Researcher: Which surface does this nanobody cover on its target, a fungal cytochrome c oxidase copper chaperone?

Target: MGFLDSIFGGSKEAPKPQTVSSKPADKPKPCCVCKEEKAKRDECMLMNEDGEKACQPIIQEYKKCMKGFGFDV

Starting nanobody: QVQLQESGGGLVQAGGSLRLSCAASGYISSLLFRGWYRQAPGKEREFVAAIFPDGRAYYADSVKGRFTISRDNAKNTVYLQMNSLKPEDTAVYYCAARDKRYGSGHYWGQGTQVTVSS

A model of the two together, with the target as the first chain:
Amino acid sequence: MGFLDSIFGGSKEAPKPQTVSSKPADKPKPCCVCKEEKAKRDECMLMNEDGEKACQPIIQEYKKCMKGFGFDV
Amino acid sequence: QVQLQESGGGLVQAGGSLRLSCAASGYISSLLFRGWYRQAPGKEREFVAAIFPDGRAYYADSVKGRFTISRDNAKNTVYLQMNSLKPEDTAVYYCAARDKRYGSGHYWGQGTQVTVSS
Repeated sequence: MGFLDSIFGGSKEAPKPQTVSSKPADKPKPCCVCKEEKAKRDECMLMNEDGEKACQPIIQEYKKCMKGFGFDV
Repeated sequence: QVQLQESGGGLVQAGGSLRLSCAASGYISSLLFRGWYRQAPGKEREFVAAIFPDGRAYYADSVKGRFTISRDNAKNTVYLQMNSLKPEDTAVYYCAARDKRYGSGHYWGQGTQVTVSS
């Protein structure tokens, strides 16, 4: 059953039914998840010297995404 | 506490190349990124390039394809290789760093002048 691990950059797991989307075999490493959120945080912090105030919503979205994968950042 | 020291600035003809260096000392294990900003006369300081501890690099659109940021961790030094220089790249270039703790601002070097003549 779980023979095809089709993780794509474009992410097309499409229909969710059910059945199969199960699980990717391996848990990803912190370097490898939440890349868009990480890039947005990086860019905001690069552009704002007062980034802890100016970038708070973006920082919180990054932290929320990482927590969904079990990483507390 | 982090201290940053730039070097490598100077006068160069358009189309030429220059390499800036920024040596860091102090408590550098806590840095989120190190990078380069520049300020031309009469303009605001603007972002140029930055590199993060895992090797990710970011560039301003105006320098992509011409500038490359890199690092030598054994020397705690970050480099900016500037190729295909244009007169518009003339500015004071500042090395900068930021602590991983979000409540800190940027640390700045003293700046090094880069002048690109026609």

Modeller: A largely helical, acid-rich stretch from K38 to I59, with hydrophobic M45, L46 and M47 just before a loop at N48 to D50. Numbering runs sequentially along each chain, without an antibody scheme. All structures and binding outcomes here are computed predictions, not measurements.

Researcher: Could R56S, in the binder's CDR2, cost it some grip?

Modeller: No, the predicted grip tightens. R56 forms a salt bridge with target D42 but lies against K38 and near R41, both positive like itself. Serine only grazes K38. Binder Y102 loses its hydrogen bond to R41, while binder D54 gains a salt bridge with K38, L32 meets M45 and Y58 meets A39. Relief from repulsion plausibly outweighs the losses. This becomes the current lead.

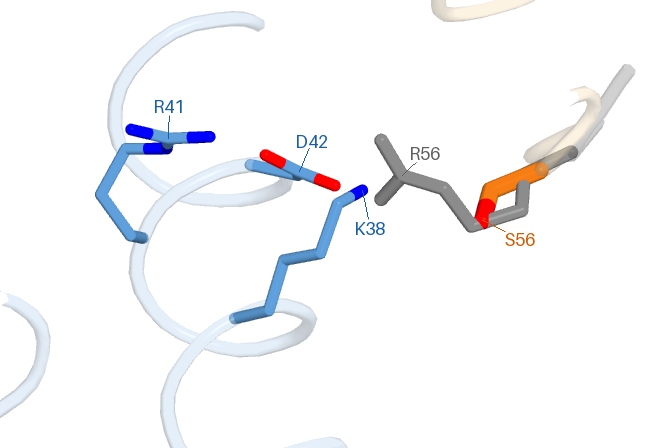
R56S near K38, R41 and D42, with the old side chain gray, the new one orange and target residues blue. Only one of the repeated predictions is pictured each time, with dashes for its possible hydrogen bonds; the text counts only contacts that most of the models share.

Researcher: Is a variant with F52V in CDR2 and S104P in CDR3 stronger or weaker?

Modeller: Much weaker in the prediction, with no reliable binding pose. In the current lead, F52 rests on target D42 and L46, while S104 skims E52. Lost packing or a constrained loop could be responsible.

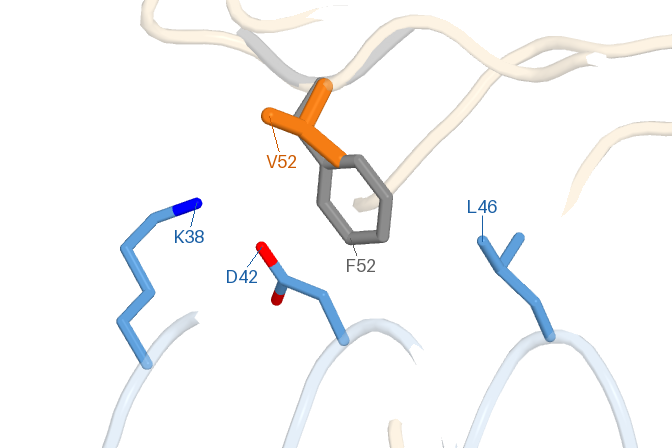
F52V overlaid on the earlier pose, beside target K38, D42 and L46.

Researcher: Would Y58N in CDR2 with R101L in CDR3 improve on the current lead?

Modeller: No, it is a large predicted setback, without a convincing complex. Y58 covers target A39, D42, E43 and L46 and hydrogen-bonds to D42, whereas R101 hardly reaches E52. That makes Y58N the likelier cause, though this round cannot separate them.

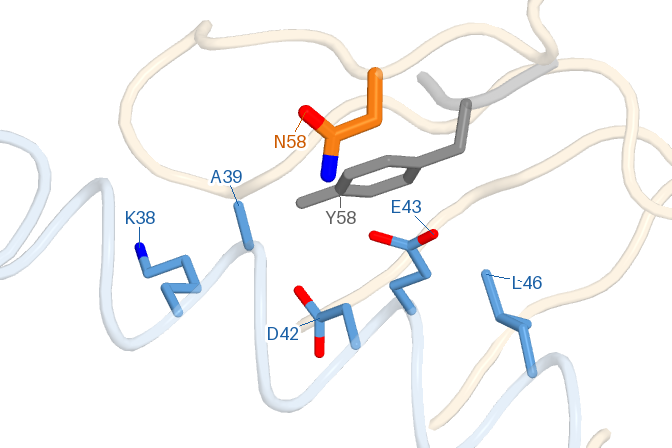
Y58N beside target A39, D42, E43 and L46.

Researcher: Does G103L in CDR3 reduce the hold?

Modeller: No, the predicted hold is about the same. Glycine scarcely meets target E52, while leucine packs against E52 and I59 and makes backbone hydrogen bonds with G51 and E52. Binder R98 and S104 also gain hydrogen bonds. These extra contacts bring no clear benefit, so the current lead stays.

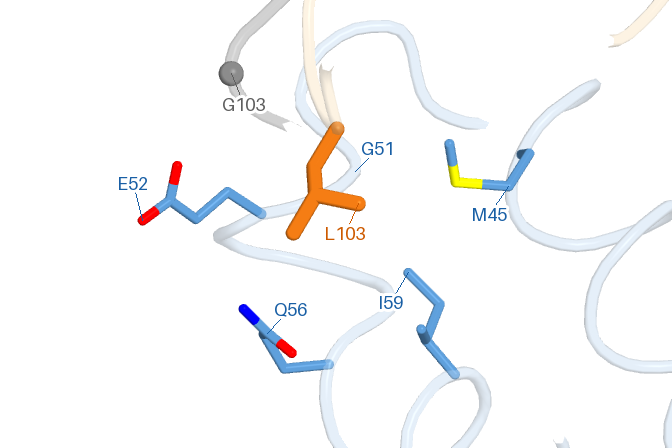
G103L in the new pose with the old binder overlaid, near target G51, E52 and I59.

Researcher: Could Y58M loosen the grip?

Modeller: Yes, the modelled grip loosens sharply. Methionine still touches target E43 and L46 but loses A39 and D42, hydrogen bond included. A flexible hydrophobic chain apparently cannot replace tyrosine's broad ring and hydroxyl.

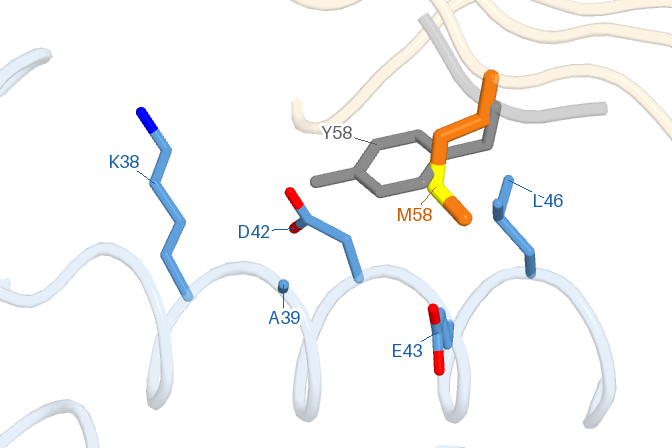
Y58M beside target A39, D42, E43 and L46.

Researcher: Is S104T stronger or weaker?

Modeller: Neither, it is predicted to be about on par. Serine brushes target E52 and threonine brushes E49, so the added methyl seems to find little to engage. It is not kept.

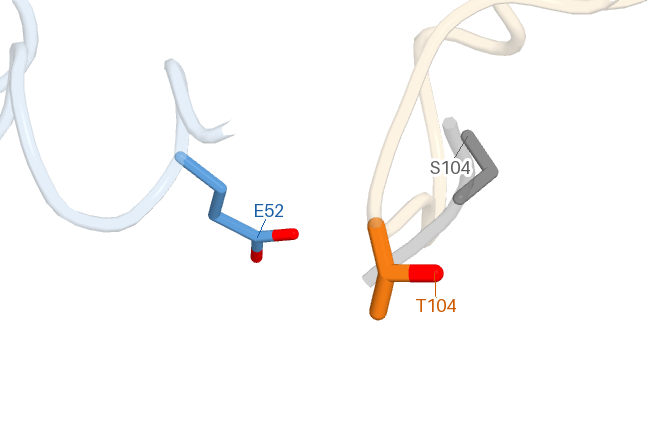
S104T near target E52.

Researcher: Would R98A in CDR3 be an improvement?

Modeller: No, it is a severe predicted setback, and no dependable pose emerges. R98 lies against target M45, hydrogen-bonds to the E49 backbone and forms a salt bridge with E52. Alanine lacks the length and charge for those roles.

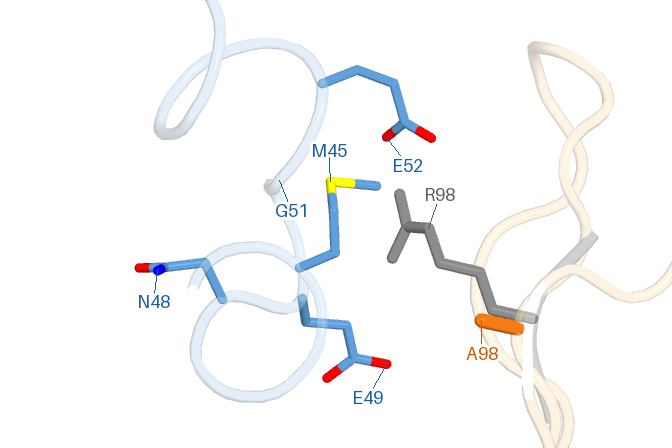
R98A overlaid on the earlier pose, near target M45, E49 and E52.

Researcher: Does S56W with R101K reduce the hold?

Modeller: Yes, the expected hold falls steeply, with no trustworthy pose. The original residues only graze target K38 and E52, respectively, so lost contacts explain little. Tryptophan may crowd the helix, but the lysine cannot be cleared of blame.

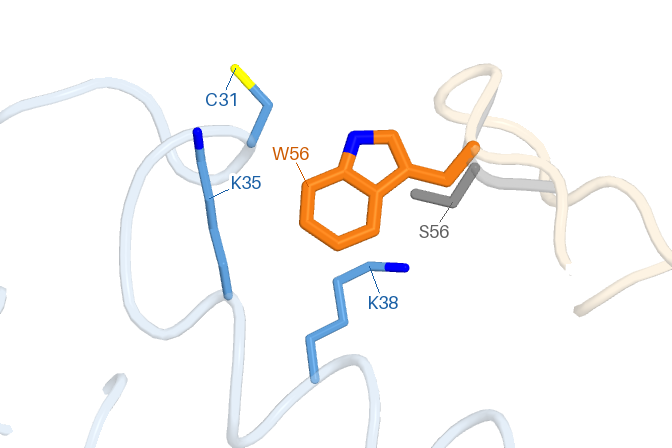
S56W near target C31, K35 and K38.

Researcher: Could Y102W in CDR3 cost some grip?

Modeller: No, the predicted grip stays much as before. Tyrosine leans on target E52, and tryptophan hardly touches it, suggesting that this contact contributes little. The current lead stands.

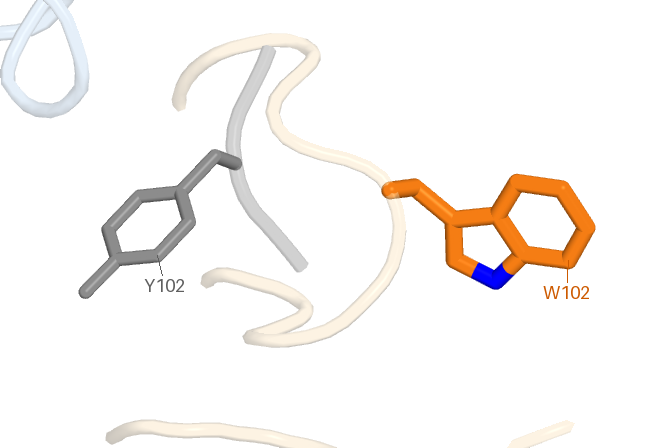
Y102W in the new pose with the old binder overlaid and no target residue close enough to draw.

Researcher: Is F52V alone stronger or weaker?

Modeller: Far weaker by prediction, again without a credible pose. Valine probably cannot span target D42 and L46 as the phenyl ring does. This substitution is enough to account for the earlier result with S104P, leaving the proline's own effect unknown.

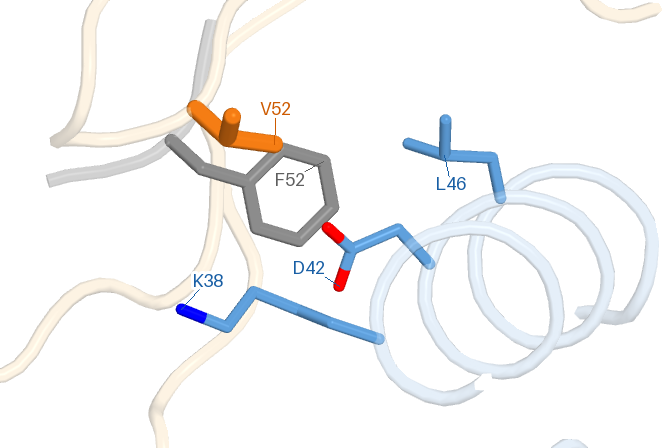
F52V beside target K38, D42 and L46.

Researcher: Would Y58F with Y102F improve on the current lead?

Modeller: No, the prediction is a major setback. F58 keeps target A39, D42 and L46 but loses E43 and the hydrogen bond to D42. F102 has no lasting contact, where tyrosine met E52. A need for the Y58 hydroxyl would fit the methionine result too, but both hydroxyls go at once here.

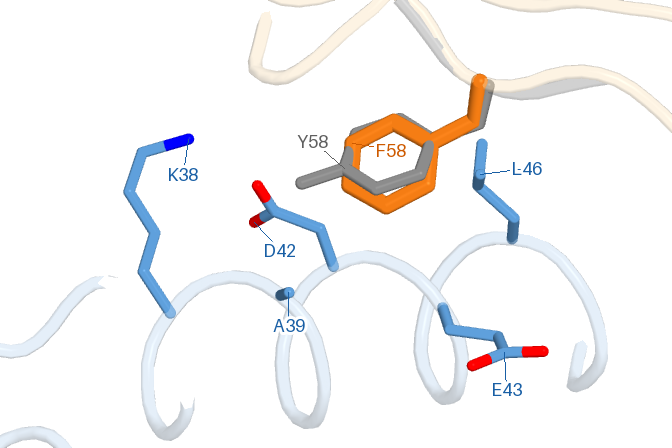
Y58F beside target A39, D42, E43 and L46.

Researcher: Does G103L with H106F, both in CDR3, reduce the hold?

Modeller: No, the predicted hold becomes firmer. Unlike glycine, L103 packs against target M45 and E52 and bonds backbone to backbone with G51 and E52. F106 rests on E49 as histidine does, and adds a backbone hydrogen bond to it. Binder R98 gains bonds to the M45 and N48 backbone, while Y58 loses A39. Since G103L alone is neutral, H106F appears to matter, perhaps by helping seat the loop, though it may need the leucine. Both enter the current lead.

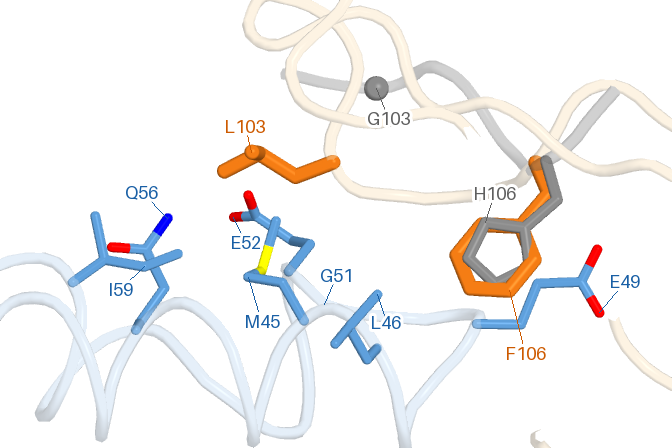
G103L and H106F near target M45, E49, G51 and E52.

Researcher: Could I28T in CDR1 with S104R cost some grip?

Modeller: No, the modelled grip is essentially unchanged. Neither residue at 28 keeps contact with the target. S104 skims the target from E49 to E52, while arginine lies against D50 and E52 and forms a salt bridge with D50. Neither substitution is kept.

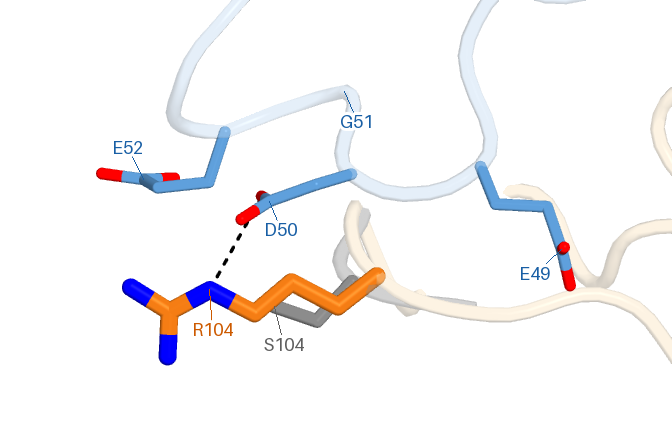
S104R beside target E49, D50, G51 and E52.

Researcher: Is S56D stronger or weaker?

Modeller: Neither, it is predicted to match the current lead. Aspartate turns serine's faint contact with target K38 into a salt bridge but sits near negative D42. Attraction and repulsion may cancel, so serine stays.

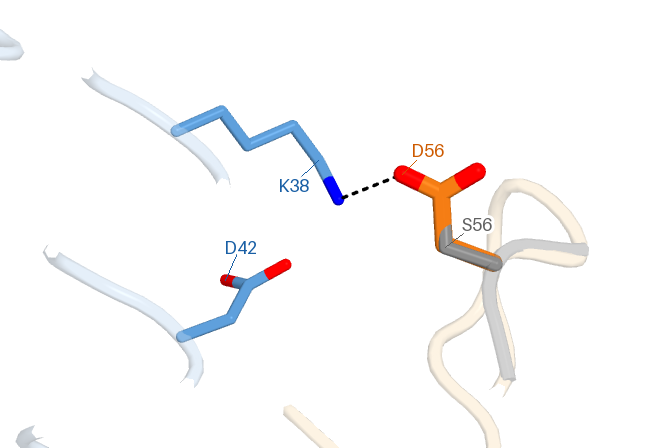
S56D near target K38 and D42.

Researcher: Would combining S56D and S104R be an improvement?

Modeller: No, it is a lateral change in the prediction. In place of the serines' light contacts, D56 pairs with target K38, still close to D42, and R104 pairs with D50 and E52. Binder Y58 regains A39. Even so, the current lead stays.

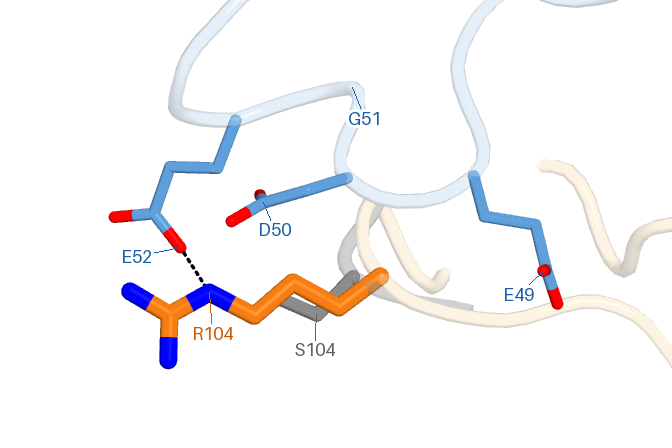
S104R in the double variant, near target D50 and E52.

Researcher: Does S104R alone reduce the hold?

Modeller: No, the expected hold is unaffected, and it is not adopted. Arginine again replaces a glancing contact with a salt bridge to target D50 and packing on E52. Such a charge pair may gain little over its interactions with water.

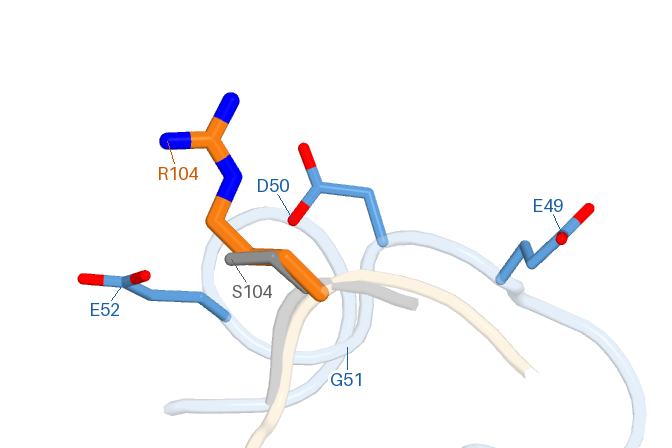
S104R near target D50 and E52.

Researcher: Could F33P in CDR1 cost some grip?

Modeller: Yes, the predicted grip loosens greatly, leaving no reliable pose. F33 presses against target L46. Proline removes that ring and a backbone hydrogen-bond donor, so it could disturb both the packing and the nanobody's own structure.

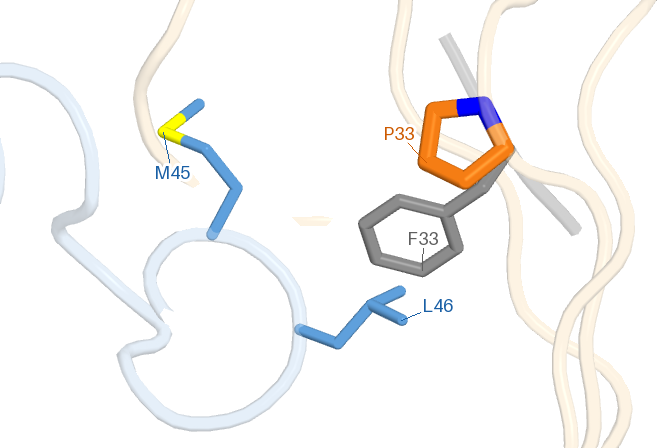
F33P beside target M45 and L46.

Researcher: Is A57T in CDR2 stronger or weaker?

Modeller: Neither, it is predicted to be about level. Neither side chain makes sustained contact with the target, and alanine stays.

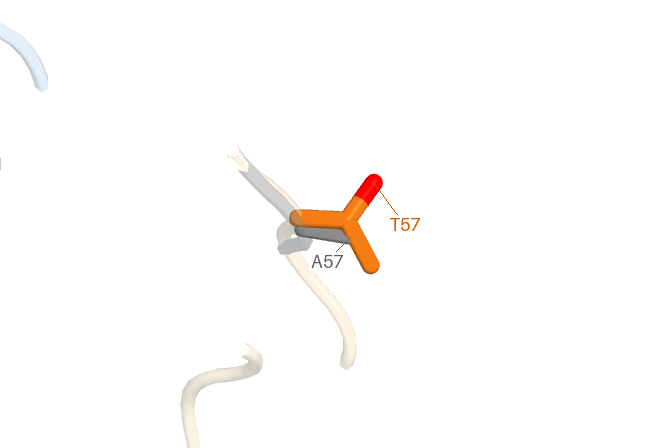
A57T, with no target residue close enough to draw.

Researcher: Which design comes out best overall?

Modeller: The one carrying R56S, G103L and H106F. It is predicted to bind far better than the start, with moderate confidence in its interface.

Final nanobody: QVQLQESGGGLVQAGGSLRLSCAASGYISSLLFRGWYRQAPGKEREFVAAIFPDGSAYYADSVKGRFTISRDNAKNTVYLQMNSLKPEDTAVYYCAARDKRYLSGFYWGQGTQVTVSS

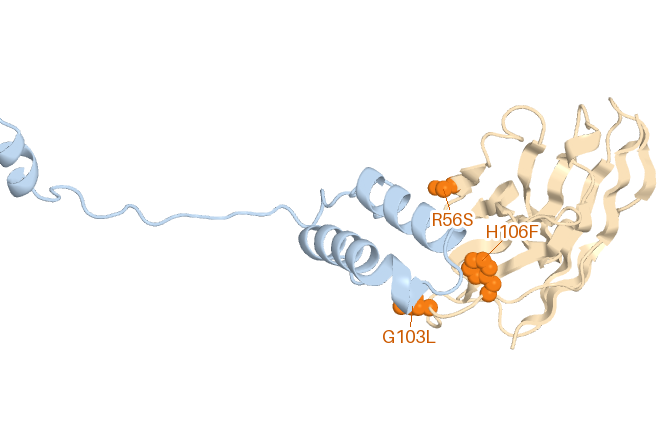
The final complex, with the target pale blue, the binder pale orange and side chains changed from the start as orange spheres.

Researcher: What does this target want from a binder?

Modeller: The predictions favor a largely aromatic cradle around target L46, formed by binder F33, F47, A50, F52 and Y58, with Y37 bonding to the L46 backbone. Position 52 seems to need a large hydrophobic ring, and 58 a tyrosine that also hydrogen-bonds to D42.

They favor the long, positive R98 bonding to the backbone of target M45, N48 and E49, with binder L32 and L103 covering M45. Hydrophobic L103 and F106 work as a pair along the target from E49 to E52, where binder G105 and W108 also hydrogen-bond to E49. Near target K38, they favor a small serine or aspartate at 56, with D54 supplying a salt bridge.

They argue against arginine at 56, proline at 33, and trimming F52, Y58 or R98. Extra salt bridges from 56 or 104 bring no clear predicted gain.